An arginine on one of its helices stood out in the binding site of the target, an AB hydrolase-1 domain-containing protein from Candidatus Woesebacteria. It offered a binder a positive charge, a long side chain to lean on and a backbone open to hydrogen bonding.

The target's sequence was: MKTIILPGYSLHNKDWAQDLKRELNLGHEIIVHNWEHWQGKASLSPRRETARILQELGEGEVNIIAKSVGTFICVILAPNLKGRVRKVILCGIPSVSNDRKEKFIDGLREIPSENVICFQNAGDPFASYDEVKIFLAGVSPKIKVIKKERSDHSYPYPEEFTRFLNE

The starting design, a 69-residue minibinder, was: ELTPEQDREDRILILSMIAGMLASMVKRGRITEEQAREKVRGRVLEILPSERDRAFIERYLEELLAAAR

Backbone model:
């Protein structure tokens, strides 16, 4: 079993992901995925990143912790894992448009809703907790959405992530 | 390896998402519409070679901004 961290778009998310890896108390390998665009590519390519992630993961069950842009890659990636996805943590979902709803429905279809949890800061600059709660109710109504009392795009919740992944 | 059309589709997809994130920030009062336009203009010039594709992304942003008003 492995847990992969799919961070946000900008390079400072590498520090968040490395700090999170250090603080997660899991008993198995934790992979921080490094986006190609952090190395001088102009943009993130979902198809190229999916192929790179599949190679990093190898075989076996996978948990996913996805933040911001990483949540979008998560829902593209999950069907390619063909039932290998055990649990998903979403945090800081940055867009609640109808186009994104369809992508989330398709990507999470085969994952039991009790194995998906979302953490969303109340005042997240991209999408509030209230907006994300409504959005995820339209994707799968039993997905838990945990409200955090912050107004930034910071998701430092390693104890809660550990608790969910160890359940 | 991506085909040229797959590479184009991926660039458009990511830029559409970035435009959506910027429009959400405008709706929440974190940046102005003008700031969102400037950021998208910079991104499309950097990432997309086709003027038609650049215009598509910029029009998509305008639709999102109008819906947010």
């Amino acid at each position: 079993m492995k847990t992969i961290i799919l961070p946000g778009y900008s390079l400072h998310n590498k520090d968040w992901a490395q700090d999170l890896k250090r603080e997660l108390n899991l008993g198995h390998e934790i992979i921080v995925h490094n986006w190609e665009h952090w190395q001088g590519k102009a943009s993130l390519s979902p198809r190229r990143e999916t192929a790179r992630i599949l190679q990093e993961l190898g075989e076996g069950e996978v948990n996913i912790i996805a933040k911001s842009v990483g949540t979008f890659i998560c829902v593209i990636l999950a069907p390619n894992l063909k039932g290998r996805v055990r649990k998903v943590i979403l945090c800081g979902i940055p867009s609640v448009s109808n186009d994104r709803k369809e992508k989330f429905i398709d990507g999470l279809r085969e994952i039991p809703s009790e194995n998906v949890i979302c953490f969303q800061n109340a005042g997240d600059p991209f999408a509030s907790y209230d907006e994300v709660k409504i959005f995820l109710a339209g994707v799968s109504p039993k997905i838990k959405v945990i409200k955090k009392e912050r107004s930034d795009h910071s998701y430092p919740y390693p104890e809660e992530f550990t608790r969910f992944l160890n359940e | 390896e991506l085909t040229p059309e797959q590479d184009r589709e991926d660039r458009i997809l990511i830029l559409s998402m970035i435009a959506g994130m910027l429009a959400s920030m405008v709706k929440r009062g974190r940046i102005t519409e003008e700031q969102a336009r400037e950021k998208v203009r910079g991104r499309v010039l950097e990432i997309l070679p086709s003027e038609r594709d650049r215009a598509f992304i910029e029009r998509y942003l305008e639709e999102l901004l109008a819906a947010a008003r």

All structures and binding effects described here came from model predictions, and experiments might show otherwise.

The binder lay across the site mainly by its first helix. At one end, its L2, Q6, D7, E9 and D10 gathered around that arginine, target R47, and the neighboring R48. The helix's nonpolar middle covered target F72 and F126, while binder K27 and R28 paired with target E131 at the far end. Each mutant was made by swapping residues in the template, the best binder up to that point.

The first mutant swapped E to G at position 46, in the second helix, where the glutamate only grazed target A42. Predicted affinity hardly moved, and the template was kept. Glycine made no lasting contact, binder I47 left A42, and binder I14 reached target F72. The glutamate had probably contributed little.

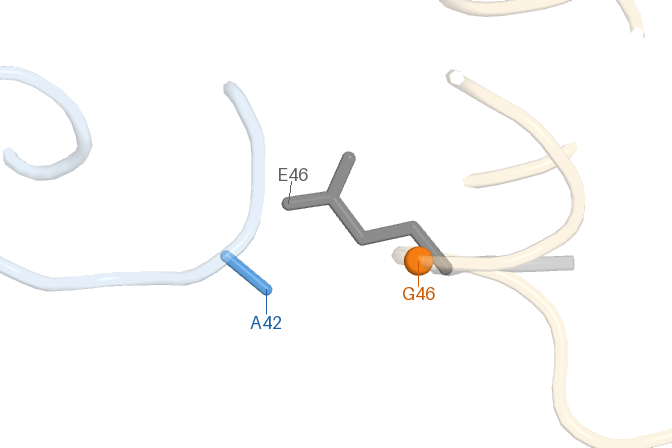
E to G at position 46 beside target A42, with the old side chain gray, the new one orange and target residues blue. Each close-up shows one of several predicted models, with close polar atoms joined by dashes; only those that persist from model to model count as bonds in the text.

The next combined L to D at position 2 with K to W at position 27. The leucine, in the opening loop, had rested on target R47 and R48, and the lysine had formed a salt bridge with target E131. Computed binding went down sharply. The binder shifted, its D2 merely brushed target R47 and N80, and W27 found no steady partner. Binder Q6 and E9 lost R47, although D7 gained contacts with it and target S45. Lost packing, a lost charge pair or both could have been responsible.

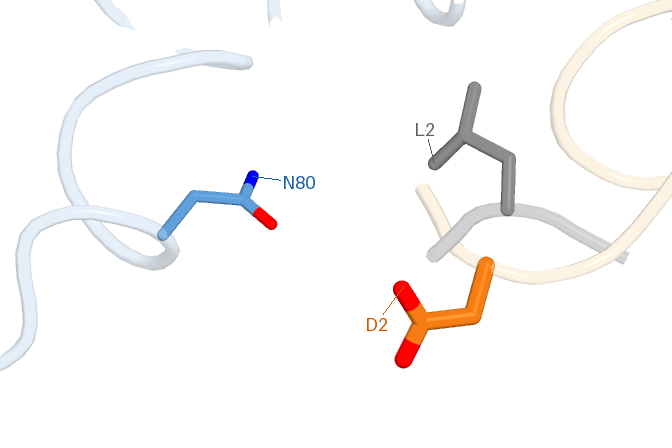
L to D at position 2 near target N80, with the old binder laid onto the new pose.

Q to N at position 6 came with R to E at position 11. The glutamine had lain against target R47 and made a backbone hydrogen bond to it, while the arginine skimmed target S43. This mutant ranked far lower. N6 kept the packing without the bond, E11 hydrogen-bonded to S43, and binder R28 lost its bond to the backbone of target D124. The shorter amide may have fitted R47 less well, but the charge reversal could not be excluded.

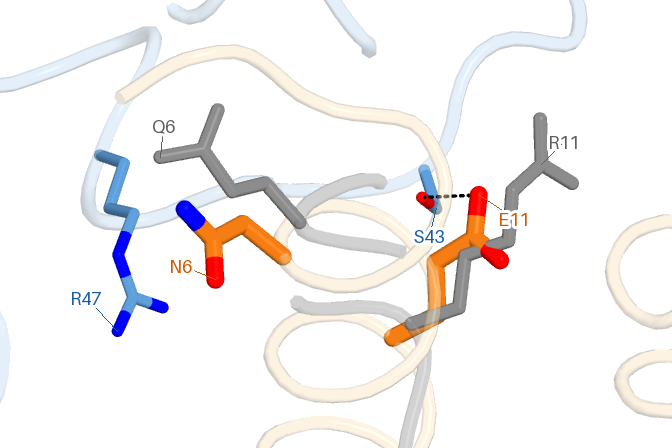
Q to N at position 6 and R to E at position 11, with target S43 and R47.

In the middle of the first helix, L to V at position 13 accompanied M to I at position 17. Both old residues touched target F72, and the methionine also met target R100. Together the swaps were predicted to boost binding, and this mutant became the template. The new residues kept the same partners. Farther along, binder S24 gained a bond to the backbone of target P125, while binder R28 let go of target D124 and S128. Compact, branched side chains may have covered F72 with less flexibility to lose, though neither swap was tested alone.

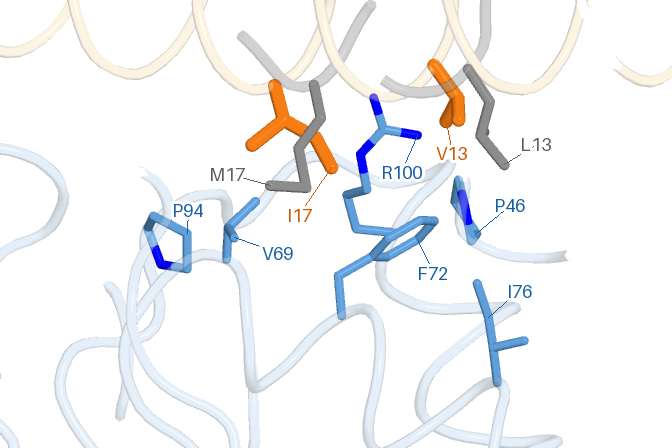
L to V at position 13 and M to I at position 17, with target residues including F72 and R100.

R to F at position 43 replaced a second-helix arginine at the very edge of target Y9. The ranking was about the same, so the swap was not kept. The phenylalanine did settle against Y9, but this added contact apparently brought no net benefit.

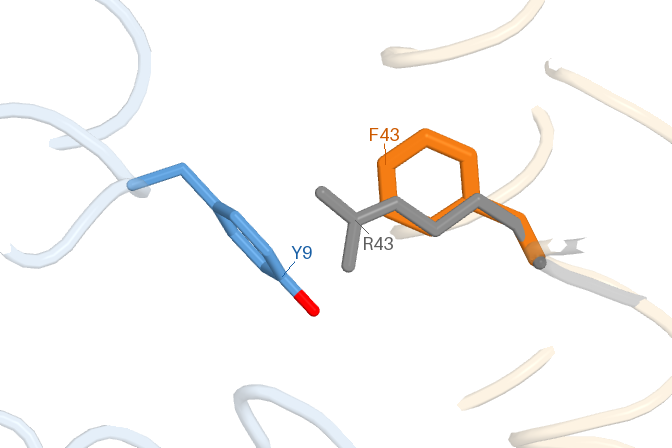
R to F at position 43 beside target Y9.

M to I at position 25 altered a first-helix residue that, in this template, leaned on target F126. Computed binding held steady. Isoleucine touched both target P125 and F126, and binder Y60 bonded to target D99, while binder R30 lost its bond to target G123. Gains and losses may have cancelled.

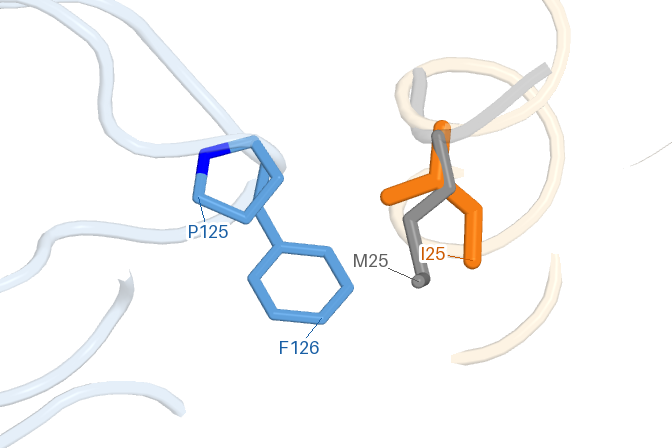
M to I at position 25, with target P125 and F126.

Another mutant carried E to L at position 46, where the glutamate now lay against target K41. It ranked level with the template. Leucine had no stable contact, and binder R28 recovered its bond to target D124. As with glycine, the result suggested a position peripheral to recognition.

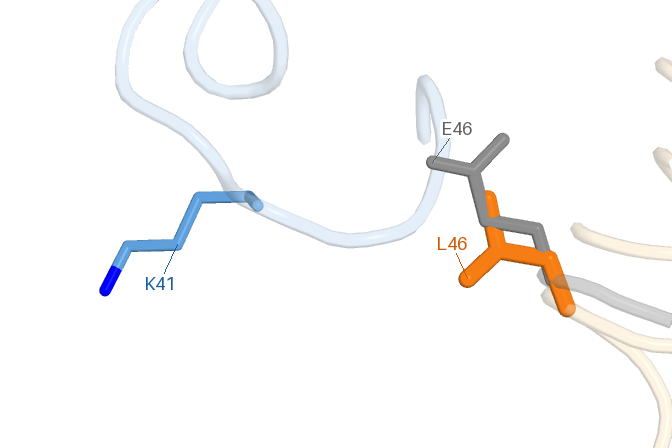
E to L at position 46 near target K41.

G to E at position 20 put a side chain on the first helix where glycine had made no consistent contact. Predicted affinity increased, and the swap joined V13 and I17 in the template. The glutamate nestled against target S95, hydrogen-bonded to it and formed a salt bridge with target R100. Binder M25 also regained target P125. The carboxylate probably helped by meeting a polar, positively charged patch, and replacing glycine may also have steadied the helix.

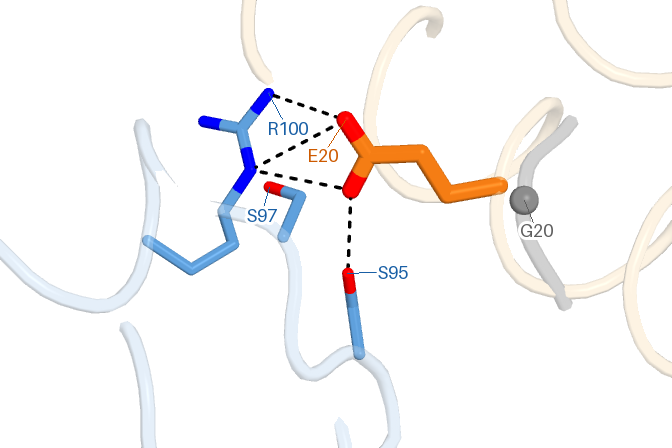
G to E at position 20, with target S95, S97 and R100.

Q to Y at position 6 exchanged the glutamine that held target R47 through packing and a backbone hydrogen bond. The swap was predicted to diminish binding greatly. Tyrosine preserved both contacts, but binder E9 lost its salt bridge to R47, and binder D10 no longer pressed against target S45. The bulky ring seemed to keep its own place at its neighbors' expense.

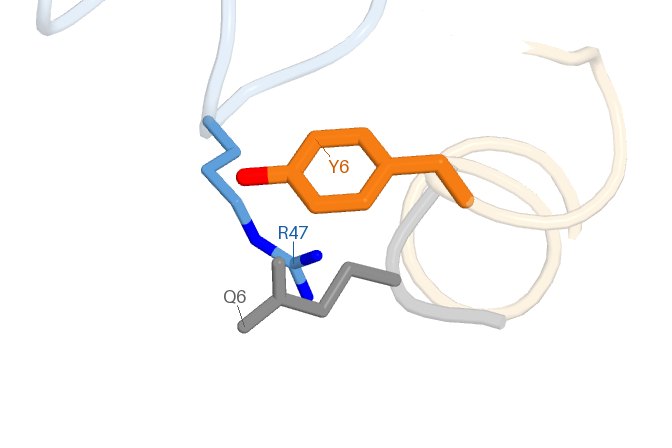
Q to Y at position 6 beside target R47, with the old binder laid onto the new pose.

R to K at position 30 changed the loop after the first helix, where the arginine touched target P125 and hydrogen-bonded to the backbones of target G123 and S151. Predicted affinity was essentially unchanged. Lysine made neither bond and scarcely reached P125. Those bonds may have been worth little, as is common where water can take their place.

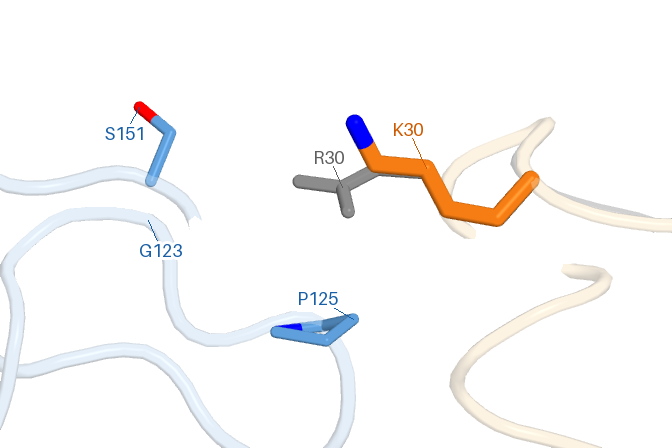
R to K at position 30, with target G123, P125 and S151.

Q to L at position 6 was paired with I to V at position 14. The glutamine had engaged target R47, and the isoleucine had covered target L44 and P46. Computed binding went down. V14 retained both partners and added target Y9, while L6 touched R47 without the backbone bond. Binder D7 and E9 lost their salt bridges, and D10 its hydrogen bond to target S45. The swaps were not separated, but a disturbed polar network around R47 would fit every mutant that replaced Q6.

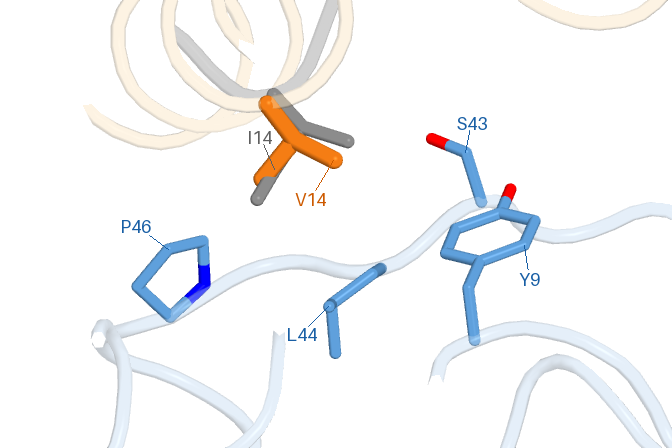
I to V at position 14, with target Y9, S43, L44 and P46.

L to A at position 2 and R to H at position 30 altered opposite ends of the interface, where the leucine met target R47 and R48 and the arginine met target G123, P125 and S151. The mutant ranked lower. Alanine barely reached R47, histidine kept only P125, binder D7 lost its salt bridge to R48, and binder D10 lost its packing on target S45. Since lysine had been tolerated at position 30, losing the leucine seemed the likelier cause, though this was unproven.

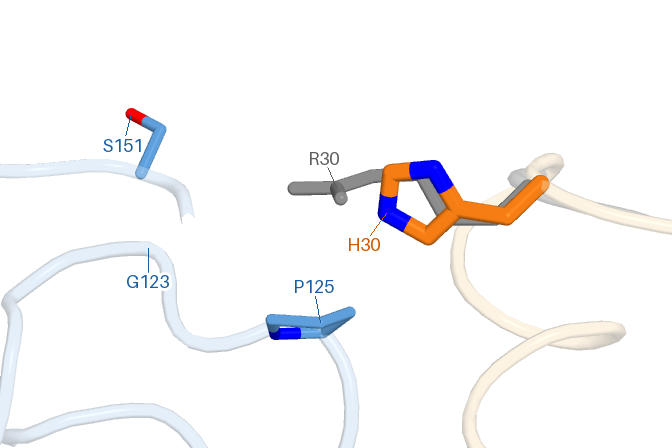
R to H at position 30, with target G123, P125 and S151.

D to Q at position 7 came with D to W at position 10. Binder D7 had paired with target R48. Binder D10 had lain along target S45, P46 and R47, hydrogen-bonding to S45 and the R47 backbone and forming a salt bridge with that arginine. Predicted affinity decreased steeply. The mutant could not be placed reliably on the target, so its contacts were unknown. Removing both negative charges beside the arginines, crowding the spot with tryptophan, or both, plausibly explained the drop.

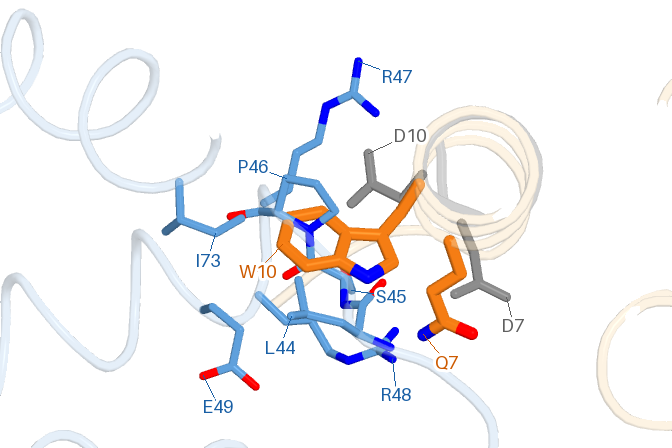
D to Q at position 7 and D to W at position 10 near target S45, P46, R47 and R48, with the mutant laid onto the template's pose.

V to F at position 13 enlarged a residue that sat against target F72. There was no appreciable change in rank. The ring lay on target P46 and I76 instead, while binder I14 traded P46 for target Y9. This nonpolar surface appeared to accept more than one packing arrangement.

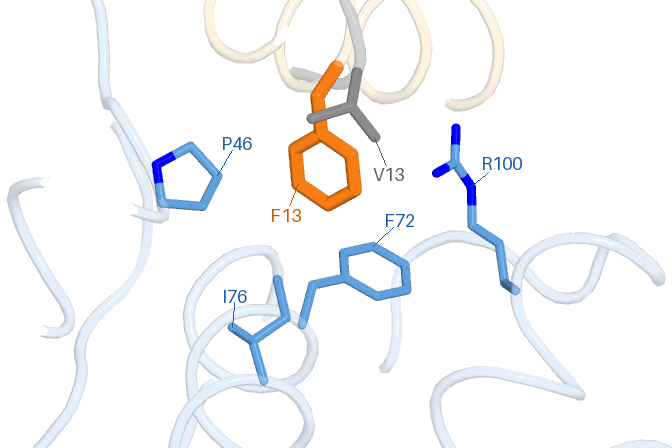
V to F at position 13, with target P46, F72, I76 and R100.

R to L at position 30 put a nonpolar residue in place of the arginine that reached target G123, P125 and S151. Computed binding stayed about where it was. Leucine touched only P125, which binder M25 vacated. Neither the arginine's charge nor its hydrogen bonds seemed necessary.

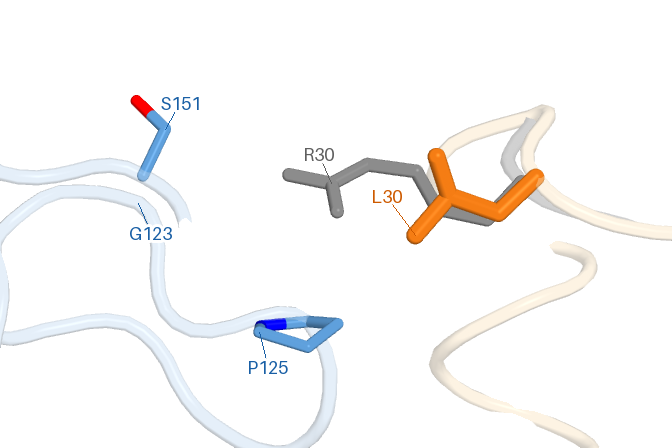
R to L at position 30, with target G123, P125 and S151.

R to L at position 43 replaced the arginine that brushed target Y9. This mutant ranked alongside the template and was not adopted. Leucine made no persistent contact, and the similar results for arginine, phenylalanine and leucine implied that little depended on this position.

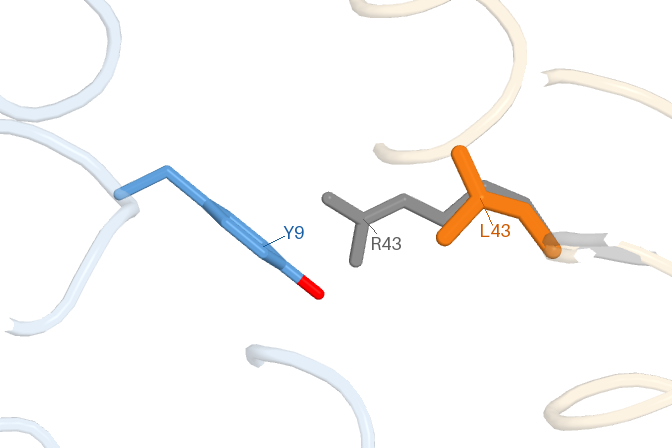
R to L at position 43 near target Y9.

The best design overall therefore carried L to V at position 13, M to I at position 17 and G to E at position 20. It ranked higher than the start, and its interface was predicted with confidence.

Its sequence was: ELTPEQDREDRIVILSIIAEMLASMVKRGRITEEQAREKVRGRVLEILPSERDRAFIERYLEELLAAAR

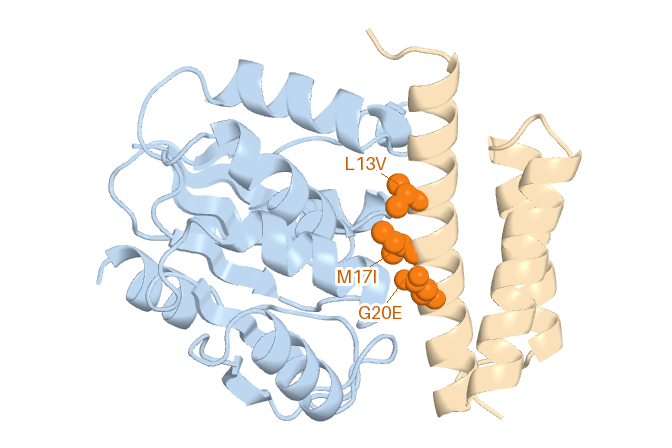
The final complex, with the target pale blue, the binder pale orange and the side chains that differ from the start as orange spheres.

The predictions favored a helix that matched the target patch by patch. Around target R47 and R48, they favored acidic residues at binder positions 7, 9 and 10, supported by leucine at 2 and glutamine at 6. In the middle they preferred valine at 13 and isoleucine at 17, taken as a pair, against target F72, although phenylalanine served about as well at 13. Glutamate was favored at 20, facing target S95 and R100. Binder M21, S24 and M25 covered target F126, and binder K27 and R28 paired with target E131, but of these only M25 was swapped alone. Binder positions 30, 43 and 46 tolerated every single swap tried. What the predictions argued against was disturbing the cluster around target R47: every mutant that altered binder L2, Q6, D7 or D10 ranked lower, though most carried a second swap.